# Reshaping an antibody Fv against L-rhamnose mutarotase

## The sequences and the site

The target was L-rhamnose mutarotase from Bacteroidota, an enzyme that interconverts the two ring forms of L-rhamnose.

Target sequence: MHLSVQRFCKTMELRNDPSLIEAYKKAHAKGAAWPEITQGMKDVGILDMEIYLLGRKLFMIMDTVADFDHEKAMAELATKPRQGEWEAHMSQFQDSSAEATADQKWQLMERIYKMDE

The binder was an antibody Fv, made of a VH and a VL domain.

Starting binder: VH: DVQLQESGPSLVKPSQTLSLTCSVTGDSVSLYIWSWIRKFPGNRLEYMGYVAPFDATYYNPSLKSRISITRDTSKNQYYLDLNSVTTEDTATYYCANGRFDYWGQGTLVTVSA VL: DIVLTQSPATLSVTPGNSVSLSCRASQSIENYLHWYQQKSHESPRLLIKYANRLHSGIPSRFSGSGSGTDFTLSINSVETEDFGMYFCQQSDSTPYTFGGGTKLEIK

Here is the predicted structure of the unmutated complex.
Amino acid sequence: MHLSVQRFCKTMELRNDPSLIEAYKKAHAKGAAWPEITQGMKDVGILDMEIYLLGRKLFMIMDTVADFDHEKAMAELATKPRQGEWEAHMSQFQDSSAEATADQKWQLMERIYKMDE
Amino acid sequence: DVQLQESGPSLVKPSQTLSLTCSVTGDSVSLYIWSWIRKFPGNRLEYMGYVAPFDATYYNPSLKSRISITRDTSKNQYYLDLNSVTTEDTATYYCANGRFDYWGQGTLVTVSA
Amino acid sequence: DIVLTQSPATLSVTPGNSVSLSCRASQSIENYLHWYQQKSHESPRLLIKYANRLHSGIPSRFSGSGSGTDFTLSINSVETEDFGMYFCQQSDSTPYTFGGGTKLEIK
Repeated sequence: MHLSVQRFCKTMELRNDPSLIEAYKKAHAKGAAWPEITQGMKDVGILDMEIYLLGRKLFMIMDTVADFDHEKAMAELATKPRQGEWEAHMSQFQDSSAEATADQKWQLMERIYKMDE
Repeated sequence: DVQLQESGPSLVKPSQTLSLTCSVTGDSVSLYIWSWIRKFPGNRLEYMGYVAPFDATYYNPSLKSRISITRDTSKNQYYLDLNSVTTEDTATYYCANGRFDYWGQGTLVTVSA
Repeated sequence: DIVLTQSPATLSVTPGNSVSLSCRASQSIENYLHWYQQKSHESPRLLIKYANRLHSGIPSRFSGSGSGTDFTLSINSVETEDFGMYFCQQSDSTPYTFGGGTKLEIK
């Protein structure tokens, strides 16, 4: 079966602190994320997520179900178990306020090129 | 609501180690960044360093290798050790969280023979 | 290290008047500038975060402005409880640094 997906690309900056950048990488190592966080993402239709780092800049690729409504899904995600606690925990490594949601922290990027278009 | 309380000696002799404890309630020492700051006579504030999740630490280069900040999650406390103190280390020492919106009351430490 | 220079060192004001306190950074710190009040025998109290965001529980007569290298803390209609020391602090890069302070005193 061939599944249709949507792709969202987002960016964020980490605090300009090498020790906190390294800690952020450890927080996302295999098995380090809280199970409730991964389940919350799956529950709103996120199929896969990769995060890349260059210096203190993050680039995230988020693949979702074909009928994904980004605004509605992000609002729902913020209400999932432990999401607020995780975002407060993560905000210490990020250039964001402790009160910011994931959607407020991650900036959605505009796609400016696709080869077959 | 987060609360922080410094404790330790008020007088330390030169060349000794200054050791302070910060007791934290309302948040986990293991999940957040916890800092030490000191205020010298004359109102100059100096950021000393932090302990953070995933064994991350930061120490101000001005303190070189004299400083160590550690934590004990079972007591929900974190600690400052400053080695080889001189009279220039006389200051009021504060513990604070990583965003500096919660501070302890401060403890004056005098370094004197 | 990023140097924060506060001016004036002392500012005398009659209660009811408005004042502005300056903080200048030695290099751009974007909006990573925070303001604290410290009264005698008390710990510092966060007033303004990220240049212009009022911290919870702080009276609205306090406001902040600026970005890059030049920042201002404003107090509209100073009250007697406002006298004390004011410090700016940057969190743009380690080591985090504080300004030398401005003493606000009664005229």

Residues are numbered sequentially along each chain. The structures and the outcomes below both come from computation, not from measurement, and real binding may differ.

In the starting model, VH covered helical target residues such as Leu20, Ala23, Lys26 and Gln92, while VL lay over the loops around Arg15 to Asp17 and Asp95. Each trial was compared with the reference, meaning the best design up to that point. Mutations were carried forward only when the new design was predicted to bind better.

## CDR-H2, CDR-L2 and the helix faces

Trial 1 tested VH P53I. Relative to the reference, it was predicted to make a much poorer binder of the target. Pro53 sits in CDR-H2, where it packed against the target's His89 and Phe93. With Ile53 the model gave no reliable placement, so no new contacts could be read. Ile is hydrophobic too, so the loss may reflect the shape of proline more than its greasiness. The reference kept Pro53.

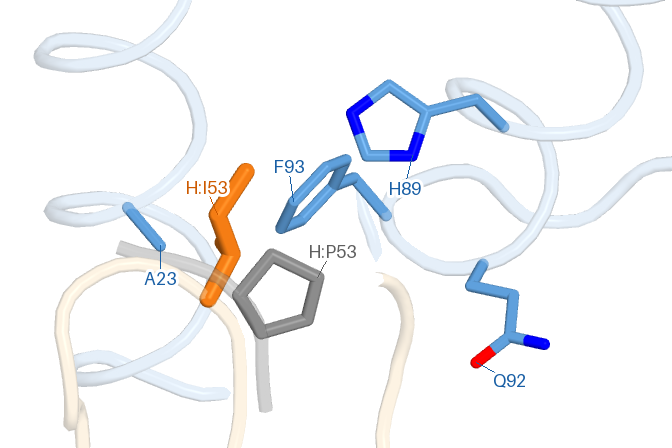
VH P53I beside the target's Ala23, His89, Gln92 and Phe93, with the old side chain in gray, the new one in orange and target residues in blue. The close-ups each come from a single predicted structure, whose polar contacts are dashed; the discussion ignores those that don't recur across predictions.

Trial 2 tested VL Y50F. Predicted binding of the target remained comparable after this mutation. Tyr50 of CDR-L2 only grazed the target's Ser96, and Phe50 did the same. The two side chains differ by one hydroxyl group, which made no recorded hydrogen bond here, so its removal probably cost little. Tyr50 stayed in the reference.

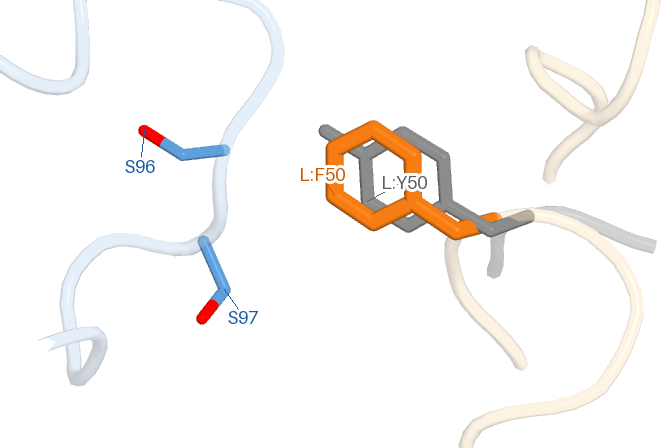
VL Y50F beside the target's Ser96 and Ser97.

Trial 3 tested VH L31I + P53R + F54Y. As a result of this combination, affinity toward the target was predicted to be lost, and by a large margin. In the reference, the backbone of Leu31 in CDR-H1 hydrogen-bonded to His89 and Gln92, Pro53 packed on His89 and Phe93, and Phe54 packed on Ala23, Lys26, Ala27 and Phe93. None of the three replacements was placed with confidence. Arg53 brought charge and length to a spot that had held a compact hydrophobic residue, which may have contributed, but the trial cannot say which mutation did the harm. All three were dropped.

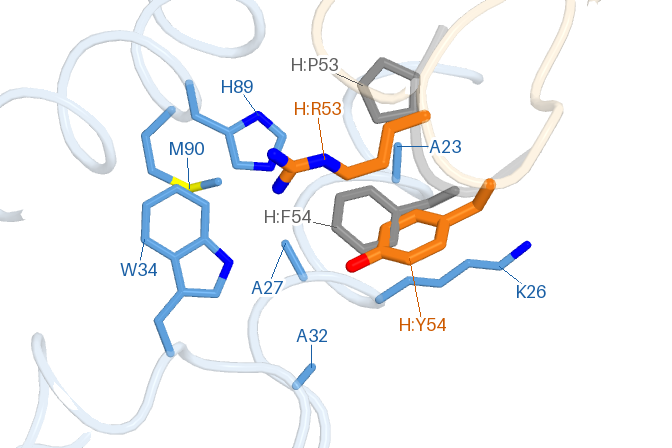
VH F54Y and P53R laid onto the earlier design's pose, near the target's Ala23, Lys26, Ala27, Ala32, Trp34, His89 and Met90.

Trial 4 tested VH A52T. Predicted outcome: a large loss of affinity. Ala52, in CDR-H2, made only slight contact with the target's Leu20, so there was little interaction to lose. The modelled position of Thr52 was not reliable either. Thr is bulkier than Ala, and crowding is a possible reason, though the contacts cannot confirm it. Ala52 was retained.

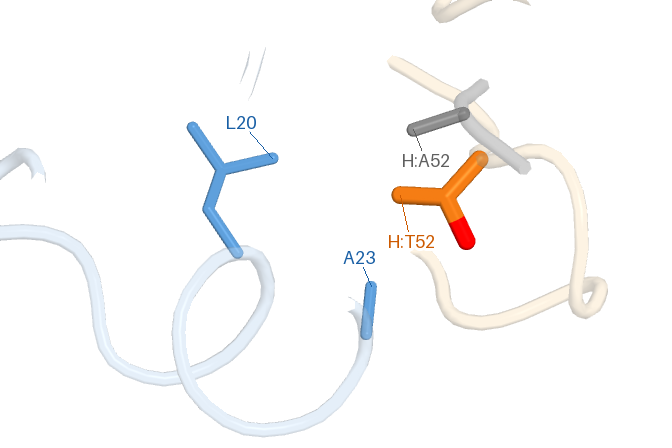
VH A52T beside the target's Leu20 and Ala23.

## CDR-L3 and the Arg15 to Asp17 loop

Trial 5 tested VL Y96E. It seems from the prediction that this mutation, when placed in the reference, was inconsequential for binding. Tyr96 of CDR-L3 hydrogen-bonded to the target's Arg15, and Glu96 formed a salt bridge with the same residue. Opposite charges suit each other, yet the charged contact seems to have added little beyond what Tyr already gave. The reference kept Tyr96.

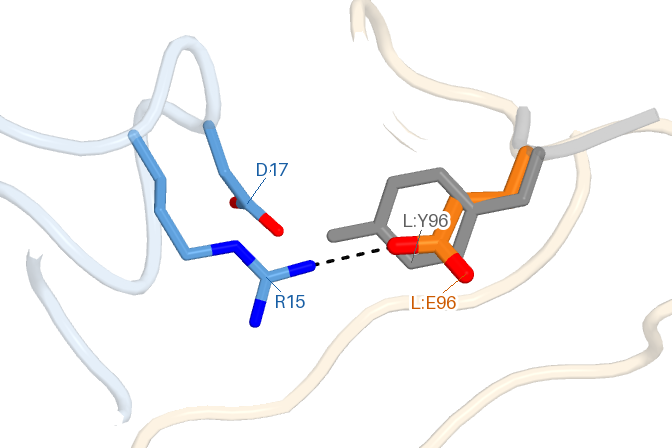
VL Y96E beside the target's Arg15 and Asp17.

Trial 6 tested VL S93E. Relative to the reference, it was predicted to make an equivalent binder of the target. Ser93, also in CDR-L3, just reached the target's Asn16. Glu93 is longer and negatively charged, but it touched Asn16 no more than Ser had. With so little change in contact, a similar result is unsurprising. Ser93 remained.

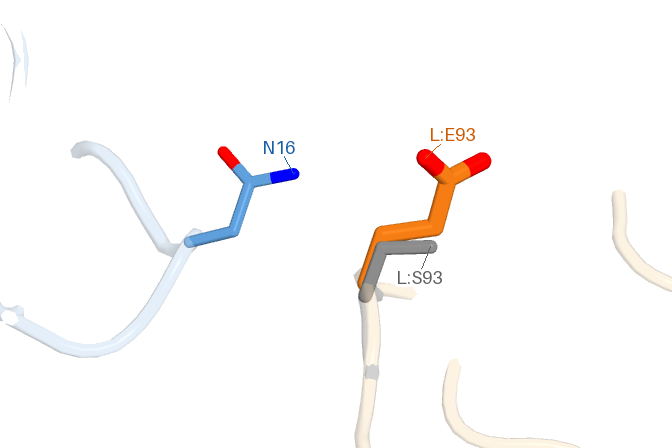
VL S93E beside the target's Asn16.

Trial 7 tested VL Y96Q. Predicted binding of the target again remained comparable. Gln96 lost the hydrogen bond that Tyr96 had made to Arg15 and merely skimmed that residue. Over on VH, Ala56 also stopped packing on the target's Ser19. Taken with Y96E, this suggests that the Arg15 contact contributed little to the predicted affinity. Tyr96 stayed.

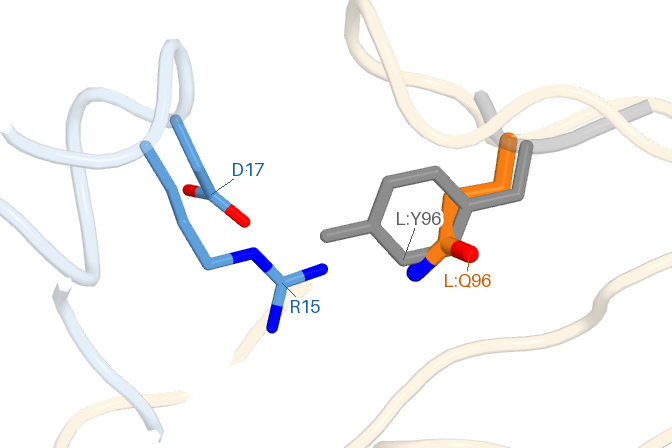
VL Y96Q beside the target's Arg15 and Asp17.

## CDR-H1 and CDR-H2 over the helices

Trial 8 tested VH Y32T. As a result of this mutation, some affinity toward the target was predicted to be lost. Tyr32 in CDR-H1 packed on the target's Gln92, and the smaller Thr32 still did. In CDR-H3, the side chain of VH Arg99 lost its hydrogen bond to the backbone of Ser96. The contacts at position 32 itself do not account for the result. Tyr32 was kept.

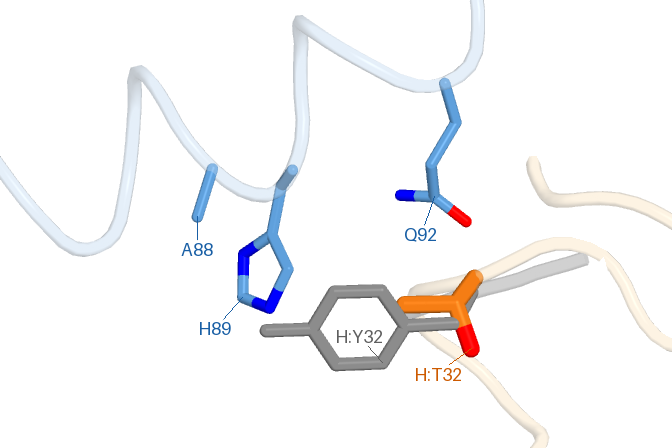
VH Y32T beside the target's Ala88, His89 and Gln92.

Trial 9 tested VH A56I. Predicted outcome: a gain of affinity. Ala56 in CDR-H2 packed only on the target's Ser19, whereas Ile56 packed on Ser19, Glu22, Ala23 and Lys26. Phe54 nearby gave up its packing on Phe93. The likely reason for the gain is that a larger hydrophobic side chain covered more of the helix surface. Ile56 entered the reference.

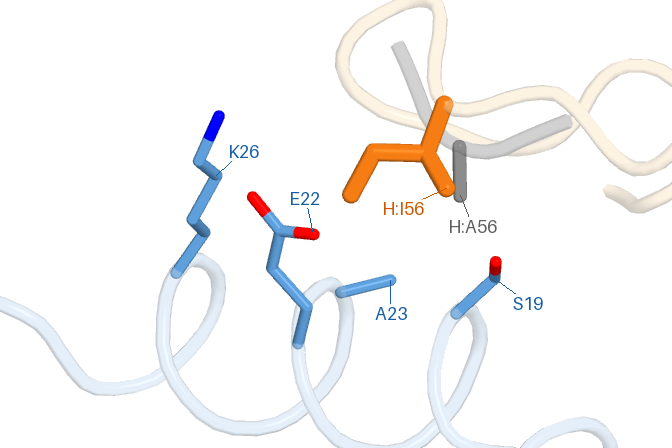
VH A56I beside the target's Ser19, Glu22, Ala23 and Lys26.

Trial 10 tested VH Y32H. It seems from the prediction that this mutation, when placed in the reference, was unfavorable to binding. Tyr32 packed on Gln92; His32 did so too, and added a hydrogen bond to it. The local contacts therefore looked richer while the predicted binding got worse, and nothing in them explains why. Tyr32 was retained once more.

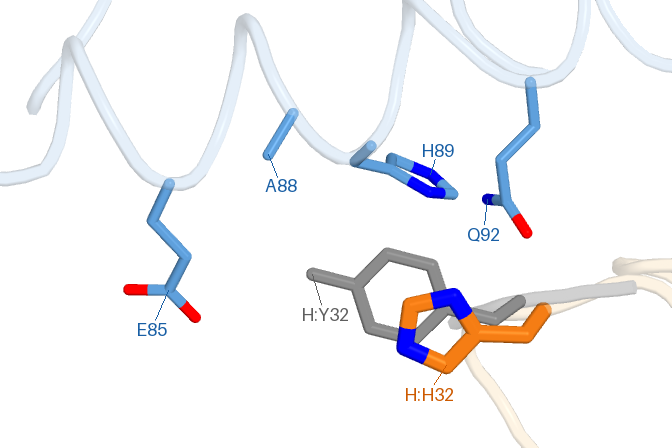
VH Y32H beside the target's Glu85, Ala88, His89 and Gln92.

## CDR-L3 at positions 93 and 94

Trial 11 tested VL T94P. Relative to the reference, it was predicted to make a better binder of the target. In the reference of that moment, Thr94 of CDR-L3 had only marginal contact with the target's Asp17, while Pro94 packed against it. Pro is more rigid than Thr, and that may have helped it hold the fuller contact. Pro94 was carried forward alongside VH Ile56.

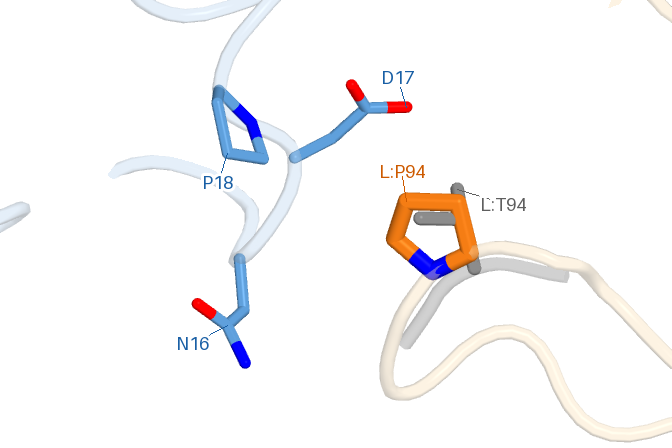
VL T94P beside the target's Asn16, Asp17 and Pro18.

Trial 12 tested VL S93D. Predicted binding of the target deteriorated. Like Ser93, Asp93 made only glancing contact with Asn16, so the contacts do not explain the loss. Negative charge alone is not a sufficient explanation, because S93E had been predicted to be neutral, although in an earlier reference. Ser93 was kept.

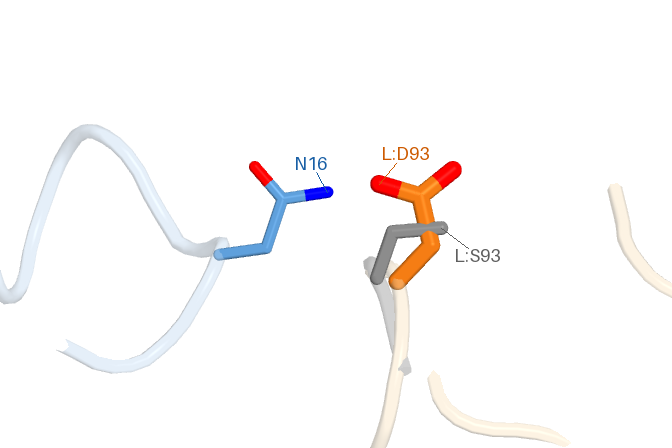
VL S93D beside the target's Asn16.

## Both chains together: Gln92, Ser19 and Asn16

Trial 13 tested VH I33T + VH Y58H + VL D92E. As a result of this combination, affinity toward the target was predicted to be gained. In CDR-H1, Ile33 had packed on Leu20 and Gln92. Thr33 gave up that packing but formed a side-chain hydrogen bond to Gln92, and the backbone hydrogen bond to Gln92 persisted. In CDR-H2, His58 skimmed Ser19 just as Tyr58 had. In CDR-L3, Asp92 had scarcely met Asn16, while Glu92 hydrogen-bonded to it through both backbone and side chain.

Other contacts shifted too. VH Tyr32 moved its packing from Gln92 to Ala88 and His89, VH Tyr50 gained packing on Ser19, and VH Arg99 lost hydrogen bonds to Ser91 and to the backbone of Ser96. Polar side chains facing polar Gln92 and Asn16 may have helped, but the three mutations were not separated. All three joined the reference.

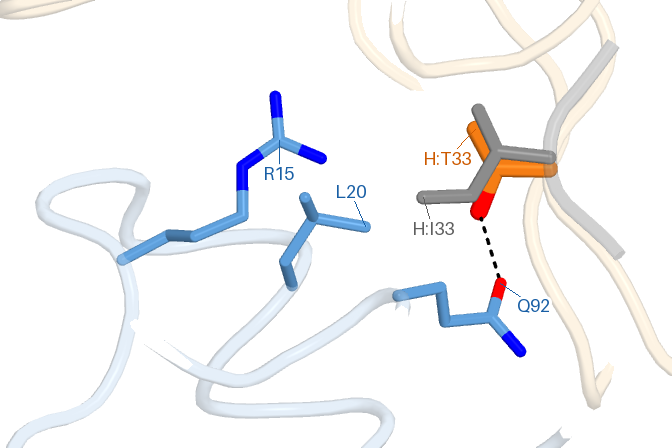
VH I33T beside the target's Arg15, Leu20 and Gln92.

## CDR-H1 and CDR-L1 in the new setting

Trial 14 tested VH Y32N. Predicted outcome: no change in affinity. Tyr32 now packed on Ala88 and His89, whereas the smaller Asn32 made only light contact with those two and Gln92. The aromatic packing therefore seems to have contributed little in this reference. Tyr32 remained.

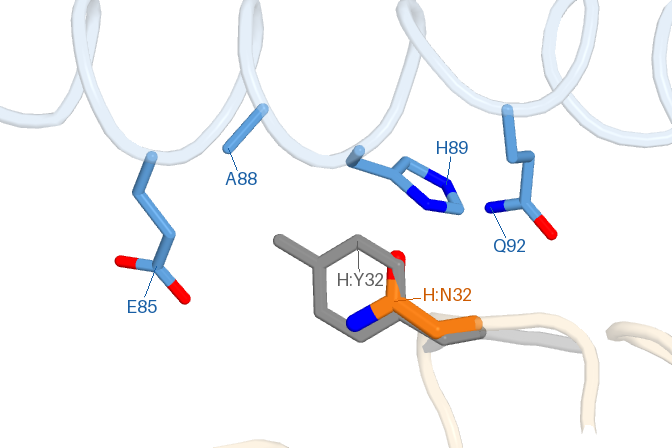
VH Y32N beside the target's Glu85, Ala88, His89 and Gln92.

Trial 15 tested VH L31R + VH Y32F + VL Y32F. It seems from the prediction that this combination, when placed in the reference, was unfavorable to binding. VH Arg31 kept Leu31's packing on Trp34 and its backbone hydrogen bonds to His89 and Gln92. It added a salt bridge with Glu85 but also came close to Arg82, which carries the same charge. VH Phe32 packed on Ala88 and His89 as Tyr had. In CDR-L1, VL Phe32 lost Tyr32's hydrogen bonds to Asp95 and Ser97 and its packing on Ser97. Those lost polar contacts and the Arg82 repulsion are both possible causes, and the trial does not separate them. None of the three was kept.

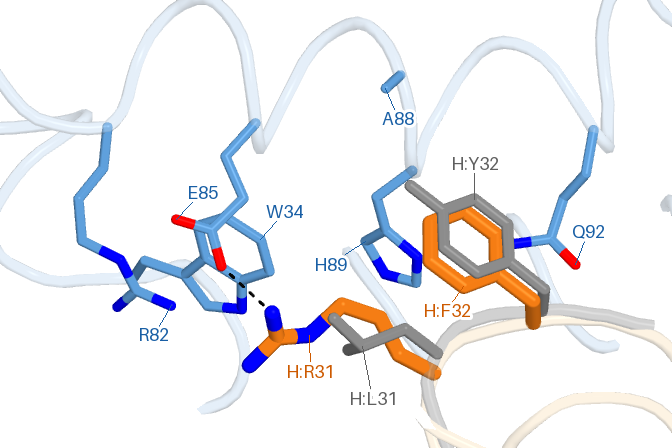
VH L31R and Y32F beside the target's Trp34, Arg82, Glu85, Ala88, His89 and Gln92.

## CDR-L3 at position 92

Trial 16 tested VL E92Q. Relative to the reference, it was predicted to make an equivalent binder of the target. Gln92 kept the backbone hydrogen bond to the target's Asn16 but lost the side-chain one. That side-chain bond, and the negative charge of Glu, therefore seem to matter little here. Glu92 stayed.

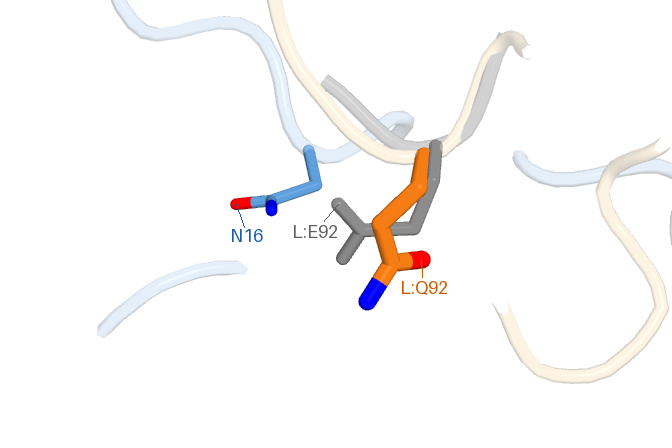
VL E92Q beside the target's Asn16.

## The resulting design

The overall best was the design from Trial 13, with VH I33T, A56I and Y58H and VL D92E and T94P. It was predicted to bind far better than the starting Fv.

Final binder: VH: DVQLQESGPSLVKPSQTLSLTCSVTGDSVSLYTWSWIRKFPGNRLEYMGYVAPFDITHYNPSLKSRISITRDTSKNQYYLDLNSVTTEDTATYYCANGRFDYWGQGTLVTVSA VL: DIVLTQSPATLSVTPGNSVSLSCRASQSIENYLHWYQQKSHESPRLLIKYANRLHSGIPSRFSGSGSGTDFTLSINSVETEDFGMYFCQQSESPPYTFGGGTKLEIK

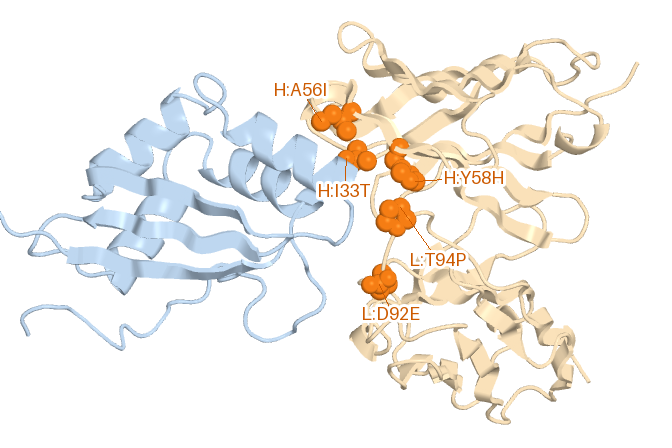
The whole final complex, with the target in pale blue, the binder in pale orange and the side chains that differ from the start as orange spheres.

## What this target wants from a binder

The predictions favor a VH that covers the helices with compact and hydrophobic side chains. Position 56 is the clearest case, where Ile reached Ser19, Glu22, Ala23 and Lys26. Position 53 favored Pro: Ile alone fared far worse, and Arg did so in company. Position 52 favored small Ala over Thr. Leu31 and Phe54 are sensibly kept, though their replacements were tested only in combinations.

VH position 33 can carry a polar Thr facing Gln92, but its benefit was never isolated from that of its partners. At VH position 32, Thr and His were predicted to be worse and Asn neutral in a later reference, so Tyr is the cautious choice.

On VL, Pro94 against Asp17 was favored on its own. Position 92 accepted Glu or Gln near Asn16, position 96 tolerated Tyr, Glu or Gln, and position 50 tolerated Tyr or Phe. Position 93 is best left as Ser, since Asp was predicted to hurt and Glu brought nothing. VL Tyr32, with its hydrogen bonds to Asp95 and Ser97, is worth keeping, although Phe was tried there only alongside other changes.

The predictions advise against bulk at VH position 52 and against replacing VH Pro53. They also caution against counting contacts alone, since an added hydrogen bond or salt bridge did not reliably bring better predicted binding.